Side-chain changes in an antibody Fv modelled against a HicB family antitoxin

The site on this type II toxin-antitoxin system HicB family antitoxin, from Desulfovibrionaceae, mixes acidic and polar groups with aliphatic and aromatic side chains, many of them in loops. A binder must cover the nonpolar patches without leaving the neighbouring polar groups stripped of water and unpaired.

Target sequence: MRITIQMTQESDLVWRASALELPEVEARGESPQRAAQKVQALALRRLAERLEGDDFVPVLEDIAFDMPYFEPVAER

Starting Fv: VH: DVKLQESGGGLVQPGGSLKLSCAASGFTIDKYLMSWVRQTPEKRLEWVAYITSEEGKTYYPDTVKGRFTISRDNAKNTLYLQMNSLKEDTAMYYCARSYRNKKYGNYMDVWGAGTTVTVSS VL: DIQMTQSPSSLSASLGGKVTITCKASQDLLRFLAWYQHKPGKGPRLLIHYASRLQPGIPSRFSGSGSGRDYSFSISNLEPEDIATYYCLQNSPPSTFGGGTKLEIK

Folding the sequences together gives this model.
């Protein structure tokens, strides 16, 4: 399962991270690393809760986190 | 045009004090994160203070905490650095403005030409 | 704090040539890294932000790349005006600079 981490700098010292595939998973931190780490932790807890609570949850073979970046485009 | 100009540098004895000024033009300093960065004689660049655009919160590395105070006067559009108990602080001091982009982060995009502080006995 | 290791500390190259400078971080920067040019008597000049995005007005012969902990900066078609010291900066608080690279053109 791949989980896409989205990142936004909301203010001078606040980053918000979220998980695209797990919409309820978001966190804020004073650095992008801290925000991403908090989201990773919350995502893993949510997946653990699904595995523990659901009758038809498939076996997870792997988990990966994608950190998207924006390729530069020609400035207009 | 957007510009920053530092002043107030000079020769000072160990234990002494100086107050640096940074005059801004072409933008209003309270809308941006503002920083002081110094270049040591060894040509290393070090952050020494910043003040946030929103609440004006101030931050310092341990090397200067308690000795340096960053402040701003929005009416004069001027940033300040009060430096006390000077010791191993000889450097060229720059002020800088940071531009924030929600996707790409916060980057020091405008710098002054610097003012020299020399601490010698 | 995030440690930045910049290499090389100095280099010499011919006009019209190409040089590459690297920065390695102690943690993932999530591409929050900038490159600066610094000439004596002037303030640093921002060239590149977010690892690879050129600032307006910066020639395309300057480029940046990288992700995670490993980042590169290159100058192609070297010109005399490129004589300077170059620094990387990681932008996560507290911000830290690489040690710098002094470029000479022979």
């Amino acid at each position: 399962m791949r989980i896409t981490i989205q990142m936004t700098q909301e203010s001078d010292l606040v980053w918000r991270a979220s998980a695209l595939e797990l919409p309820e998973v978001e966190a804020r931190g004073e650095s992008p690393q801290r925000a991403a780490q908090k989201v990773q932790a919350l995502a893993l807890r949510r997946l653990a809760e699904r595995l523990e609570g659901d009758d038809f949850v498939p076996v997870l073979e792997d988990i990966a986190f994608d950190m998207p970046y924006f390729e530069p485009v020609a400035e207009r | 045009d957007v510009k920053l100009q530092e002043s107030g540098g000079g020769l000072v004895q160990p234990g002494g004090s100086l107050k640096l000024s940074c005059a801004a033009s072409g933008f209003t300093i309270d809308k941006y994160l503002m920083s002081w960065v110094r270049q040591t004689p060894e040509k290393r660049l070090e952050w020494v203070a910043y003040i946030t655009s929103e609440e004006g919160k101030t931050y310092y590395p341990d090397t200067v905490k308690g000795r340096f105070t960053i402040s701003r006067d929005n009416a004069k559009n001027t940033l300040y650095l009060q430096m006390n108990s000077l010791k191993e602080d000889t450097a060229m001091y720059y002020c800088a403005r940071s531009y924030r982009n929600k996707k790409y982060g916060n980057y020091m995009d405008v710098w002054g030409a610097g003012t020299t502080v020399t601490v010698s006995s | 704090d995030i440690q930045m290791t910049q290499s090389p500390s100095s280099l010499s190259a011919s006009l019209g040539g190409k040089v590459t400078i690297t920065c390695k971080a102690s943690q993932d920067l999530l591409r929050f890294l900038a490159w600066y040019q610094h000439k004596p008597g002037k303030g640093p000049r921002l060239l590149i932000h977010y690892a690879s995005r050129l600032q307006p007005g910066i020639p395309s012969r300057f480029s940046g790349s990288g992700s995670g902990r490993d980042y590169s900066f290159s100058i192609s078609n070297l010109e005399p005006e490129d004589i300077a010291t170059y620094y990387c900066l990681q932008n996560s608080p507290p911000s830290t600079f690489g040690g710098g690279t002094k470029l000479e053109i022979k």

All structures and outcomes here come from a structural model and, though plausible, are unverified by experiment. Binder residues are marked HC (heavy chain) or LC (light chain) and numbered sequentially along each chain. Each candidate is made from and compared with the template, the best design so far.

Candidate 1. HC Y59E replaces a CDR-H2 tyrosine that rests against target L13. The candidate is predicted to bind better and becomes the template. The glutamate finds no steady partner, and LC P93 also loses its contact with target L13. These contacts do not explain the gain.

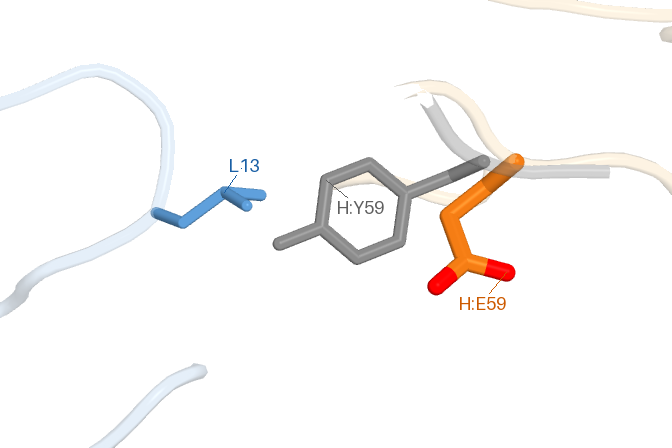
HC Y59E is shown beside target L13, with the old side chain in gray, the new one in orange and target residues in blue. Only one of the repeated predictions is pictured each time, with dashes for its possible hydrogen bonds; the description keeps to bonds found in a majority of the models.

Candidate 2. LC F32Y+N91Q+S92D alters CDR-L1 and CDR-L3. LC F32 lies against target M7 and P32, LC S92 touches target P32, and LC N91 has no steady contact. Predicted affinity increases, and all three changes enter the template. LC Y32 now meets target W15 and P32, LC D92 hydrogen-bonds to target W15 while still touching P32, and LC Q91 remains unengaged. LC L30 also reaches target M7, and LC Y50 bonds to the backbone of target F70. Added polar pairing around a retained aromatic ring may account for the gain, but no one change can be credited.

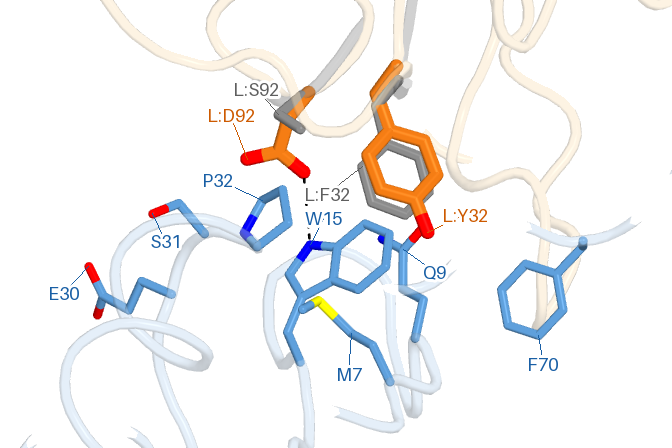
LC S92D and F32Y are shown with target M7, W15, P32 and nearby residues.

Candidate 3. HC L33M+S53H is combined with LC R31H. HC L33 lies against target D12, HC S53 hydrogen-bonds to that aspartate through both backbone and side chain, and LC R31 rests on target Y69. Predicted binding is much weaker. HC M33 and LC H31 keep their partners, but HC H53 retains only the backbone bond, and LC L30 leaves target M7. Losing a small hydroxyl suited to the carboxylate is a plausible cost, although the other changes may contribute.

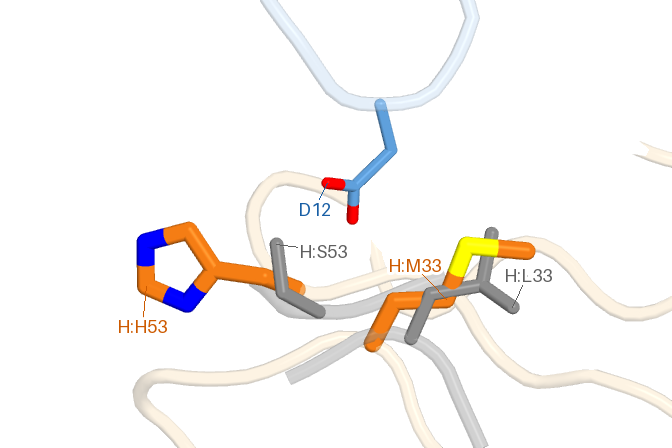
HC S53H and L33M are shown around target D12.

Candidate 4. HC K102R+K103W+Y104F changes a stretch of CDR-H3. HC K102 touches target T8 and pairs backbone to backbone with target Q9, while HC K103 and Y104 lie against target F70. This is expected to be a far weaker binder, and the model cannot place it reliably. The bulky tryptophan may crowd the loop, but its effect cannot be separated from the other two.

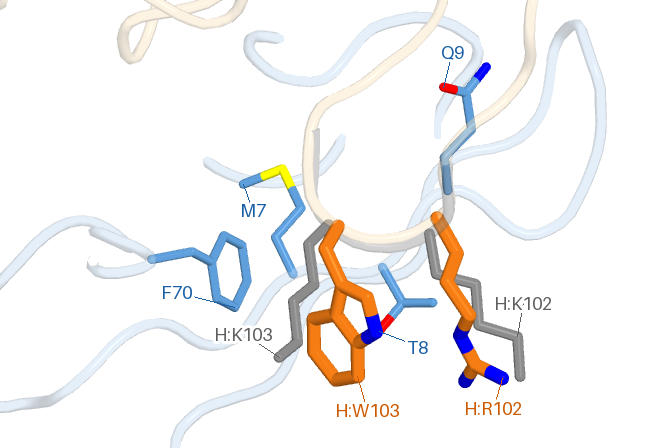
HC K103W and K102R are overlaid on the template's pose near target T8, Q9 and F70.

Candidate 5. HC R100S shortens a CDR-H3 arginine that runs along target Q9 and S11, hydrogen-bonds to the backbone of target E10 and forms a salt bridge with target D12. The change is computed to be strongly unfavorable, leaving no dependable binding geometry. In this template, the arginine's reach and positive charge appear to help anchor the acidic turn.

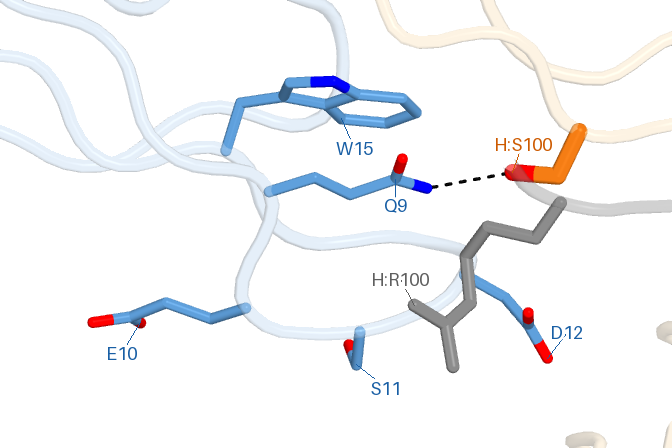
HC R100S is shown with target Q9, E10, S11, D12 and W15.

Candidate 6. HC Y104V is paired with LC D28H+Y32Q. The HC tyrosine contacts target F70, the LC tyrosine covers target W15 and P32, and the backbone of LC D28 bonds to target Q33. Predicted affinity decreases sharply, and the position of the Fv becomes uncertain. Removing an aromatic ring from each chain probably leaves too little surface against the target's own rings.

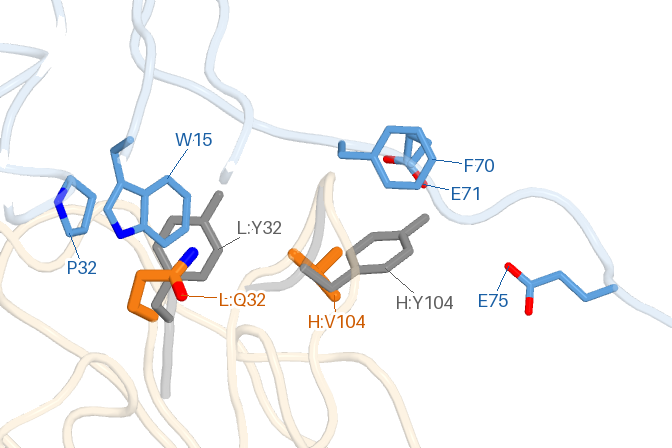
LC Y32Q and HC Y104V are shown with target W15, P32, F70, E71 and E75.

Candidate 7. HC K57R exchanges one basic residue for another in CDR-H2, where the lysine touches target L13. Predicted binding is essentially unchanged, so the template keeps lysine. The arginine preserves that contact and adds a salt bridge to target E30, while LC D92 gains contact with target S31. However, HC E54 now sits close to the like-charged target D12, and this repulsion may offset the new ion pair.

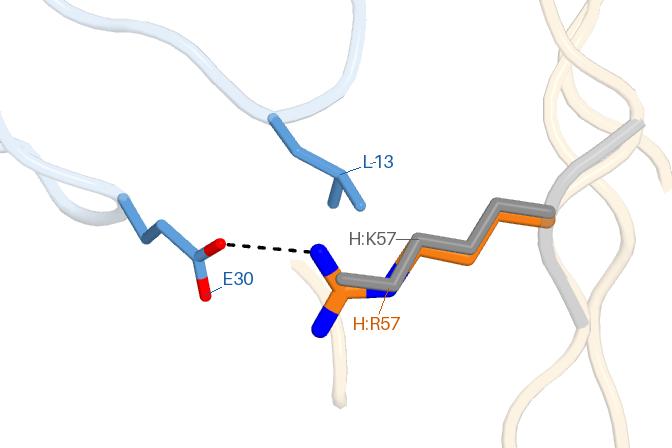
HC K57R is shown with target L13 and E30.

Candidate 8. HC N106T accompanies LC L29S+Y50I. HC N106 hydrogen-bonds to target Q9 and the backbone of target D12, and LC L29 only grazes target Q33. LC Y50 lies against target F70 and bonds to its backbone. The candidate is predicted to bind far worse, with no well-defined complex. Isoleucine offers neither the ring nor the hydroxyl of tyrosine, a likely penalty, though the loss of the asparagine could matter as much.

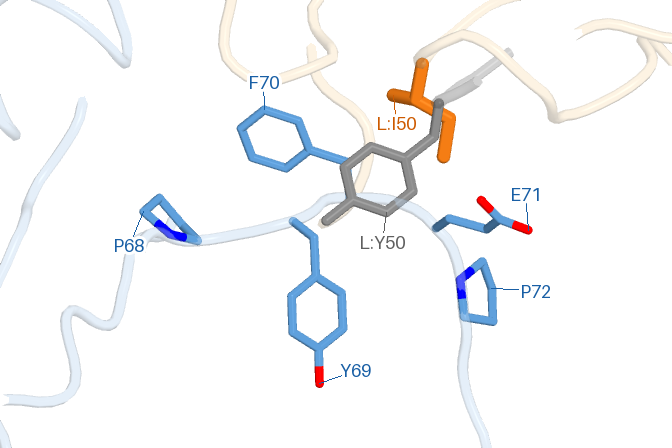
LC Y50I is shown beside target P68 through P72, including F70.

Candidate 9. HC L33I+K57Q is joined to LC L29G+Y32I. The original residues contact, in order, target D12, target L13, target Q33 (marginally), and target W15 and P32. The set is computed to be highly unfavorable, and its docking is unresolved. Branched isoleucine may be a poor substitute for a flat ring at LC 32, and glycine may loosen CDR-L1, but neither effect is isolated.

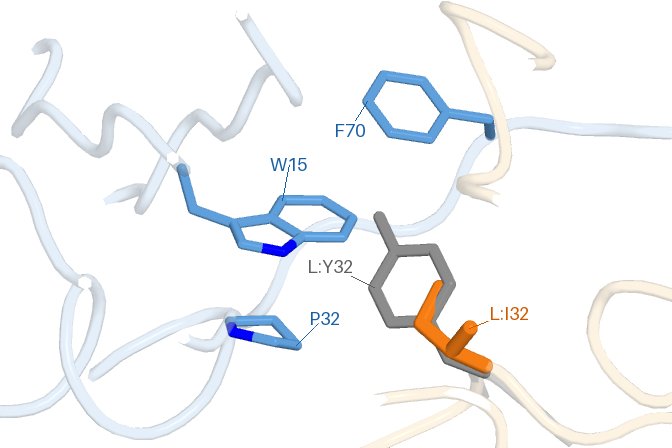
LC Y32I is overlaid on the template's pose with target W15, P32 and F70.

Candidate 10. HC E59Y restores the starting tyrosine in place of a glutamate with no steady contact. Predicted binding is weaker, in agreement with candidate 1. The ring returns to target L13, but HC Y50 and K57 both lose their contacts with that leucine. In this setting the tyrosine seems to displace its neighbours instead of adding to them.

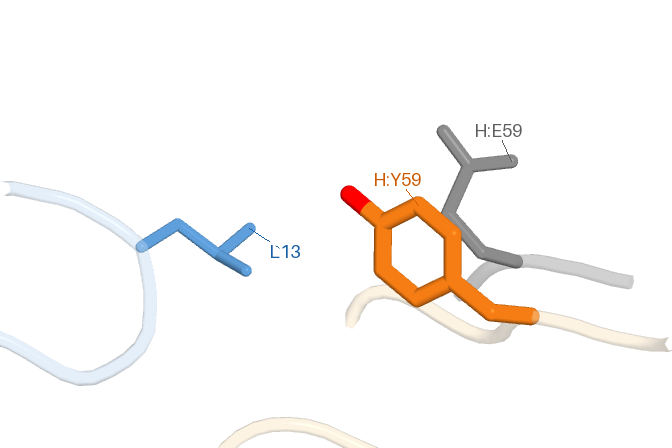
HC E59Y is shown next to target L13.

Candidate 11. HC L33N puts an amide in place of the CDR-H1 leucine that lies against target D12. The result is expected to be a much weaker binder, for which no reliable arrangement emerges. Although asparagine could in principle hydrogen-bond to aspartate, the position appears to need leucine's nonpolar bulk, perhaps to support the surrounding loops.

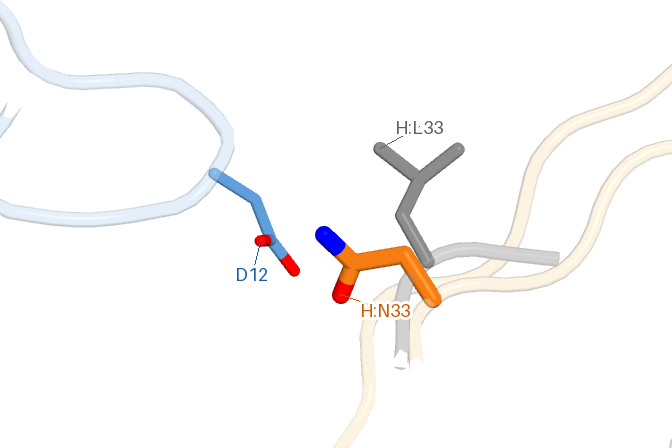
HC L33N is overlaid on the template's pose beside target D12.

Candidate 12. HC L33D is combined with LC Y50K+S52D+D92G. HC L33 contacts target D12, LC Y50 engages target F70, LC S52 brushes target P72, and LC D92 meets target W15 and P32. Predicted affinity decreases steeply, and the model settles on no clear orientation. A carboxylate beside target D12 should be repelled, and the LC changes remove hydrogen-bonding groups, so several causes are plausible.

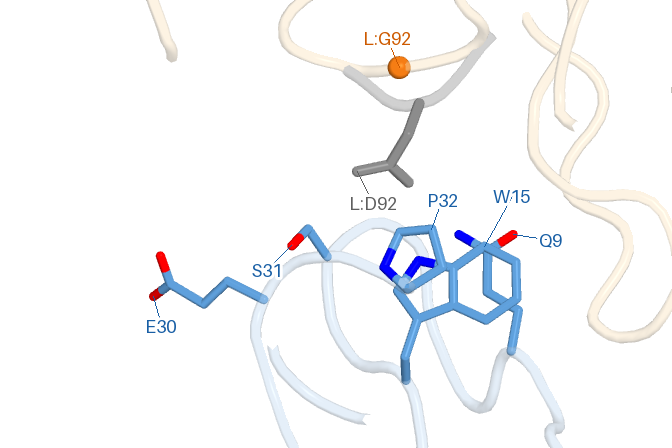
LC D92G is overlaid on the template's pose with target W15, S31, P32 and nearby residues.

Candidate 13. LC Q27I+D28S+Y32G is confined to CDR-L1. LC Q27 makes slight contact with target Q33, the backbone of LC D28 bonds to the same glutamine, and LC Y32 covers target W15 and P32. This candidate is predicted to bind much worse and cannot be positioned with confidence. Glycine would leave a gap where the ring sat, which is a likely but unproven cause.

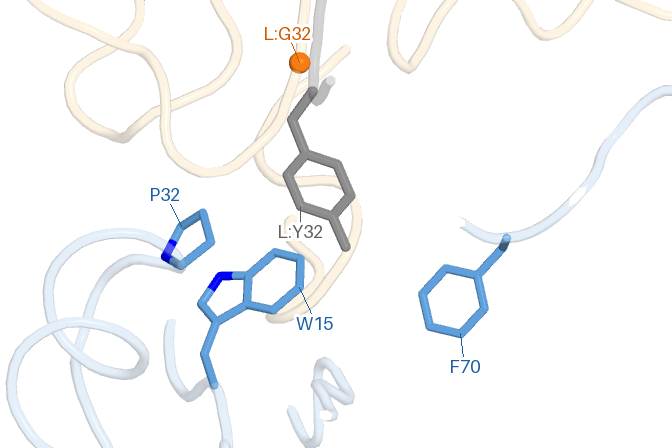
LC Y32G is overlaid on the template's pose with target W15, P32 and F70.

Candidate 14. LC R31N shortens the arginine that rests on target Y69. The change is computed to be unfavorable. Asparagine still touches that tyrosine, but HC K103 and Y104 lose target F70, and HC K57 loses target L13. The long cationic side chain, well suited to an aromatic face, may help set the angle of the whole Fv; this would also fit the histidine in candidate 3.

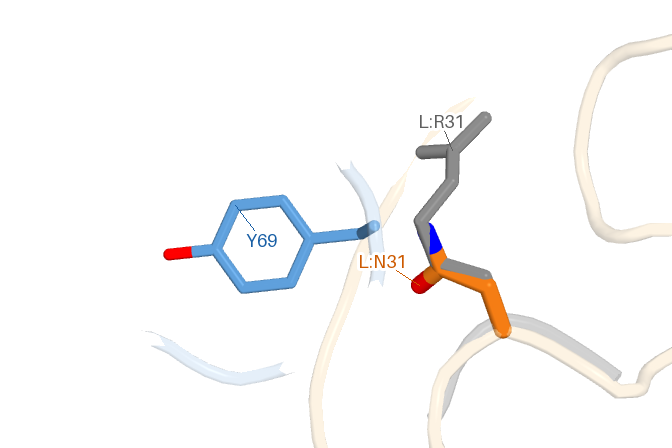
LC R31N is shown against target Y69.

Candidate 15. HC G105R is added to LC L29N+L30V+Y32R. HC G105 lies just within reach of target Q9 and W15, and LC L29 skims target Q33. LC L30 contacts target M7, P32 and M67, while LC Y32 covers target W15 and P32. Predicted binding is far weaker, and the modelled placement is unreliable. The arginines probably bring excess bulk and charge to a largely nonpolar patch, which the shorter valine would also fill less well.

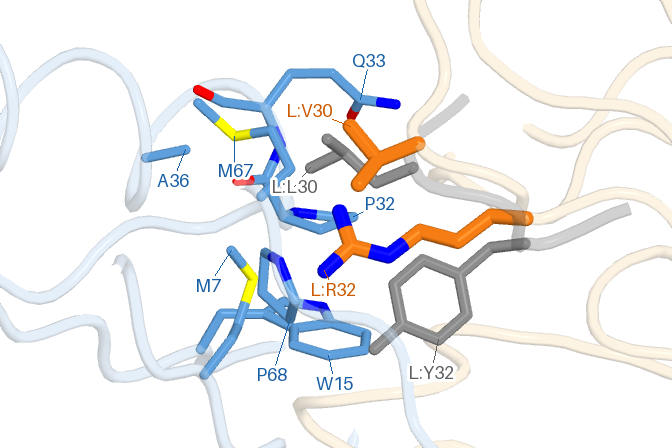
LC L30V and Y32R are overlaid on the template's pose with target M7, W15, P32, M67 and nearby residues.

Candidate 16. HC E59Y+S98A+R100S is combined with LC S95A. Only HC R100 has steady contacts, spanning target Q9 to D12 and including the salt bridge. Predicted affinity increases, and all four changes enter the template. HC S100 hydrogen-bonds to target D12, HC Y59 contacts target L13 and E30, and neither alanine has a steady partner. The backbones of HC N101 and K102 gain bonds to target Q9 and T8, respectively. HC L33 reaches target L13 as HC T52 and K57 leave it, and HC K102 loses its packing against target T8. Since HC E59Y and R100S are each predicted to weaken binding alone, the gain depends on the combination, perhaps because the alanines let the loops settle differently.

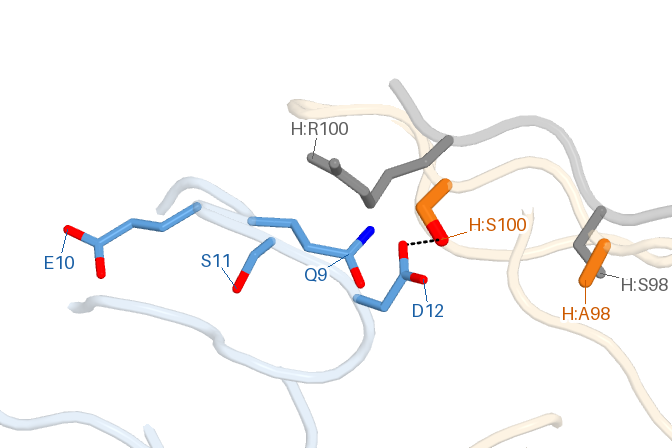
HC R100S and S98A are shown with target Q9, E10, S11 and D12.

Candidate 16 is the best design overall. It is predicted to bind far better than the starting Fv, with a confidently modelled interface. Its net changes are HC S98A+R100S and LC F32Y+N91Q+S92D+S95A.

Final Fv: VH: DVKLQESGGGLVQPGGSLKLSCAASGFTIDKYLMSWVRQTPEKRLEWVAYITSEEGKTYYPDTVKGRFTISRDNAKNTLYLQMNSLKEDTAMYYCARAYSNKKYGNYMDVWGAGTTVTVSS VL: DIQMTQSPSSLSASLGGKVTITCKASQDLLRYLAWYQHKPGKGPRLLIHYASRLQPGIPSRFSGSGSGRDYSFSISNLEPEDIATYYCLQQDPPATFGGGTKLEIK

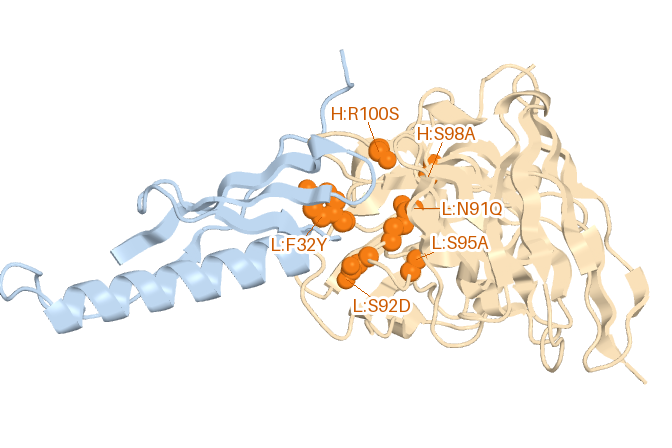
The final complex is shown with the target in pale blue, the binder in pale orange and side chains that differ from the start as orange spheres.

At target D12 and L13, the predictions favor hydrogen-bond donors with nonpolar support: serine at HC 53, leucine at HC 33 and tyrosine at HC 50. HC 100 takes arginine in the earlier templates, and serine is favored only with the accompanying changes of candidate 16. The choice between glutamate and tyrosine at HC 59 likewise depends on context. HC N101, K102 and N106 add hydrogen bonds along target T8 and Q9, largely through the binder's backbone.

At target W15, P32 and M67, the predictions favor an aromatic ring at LC 32 beside leucine at LC 30, although the evidence comes from grouped changes. LC D92 belongs to a favored set, but in the final model it contacts target S31 and no longer bonds to W15. Target Y69 through P72 is met by arginines at LC 31 and 53, lysine at HC 103, and tyrosines at LC 50 and HC 104 that both pack against the loop and bond to its backbone.

The predictions argue against polar residues at HC 33, shortening LC R31, and sets of changes that remove the interface's aromatic rings. They also give no reason to count an added salt bridge as a gain in itself, particularly when a binder carboxylate moves toward target D12.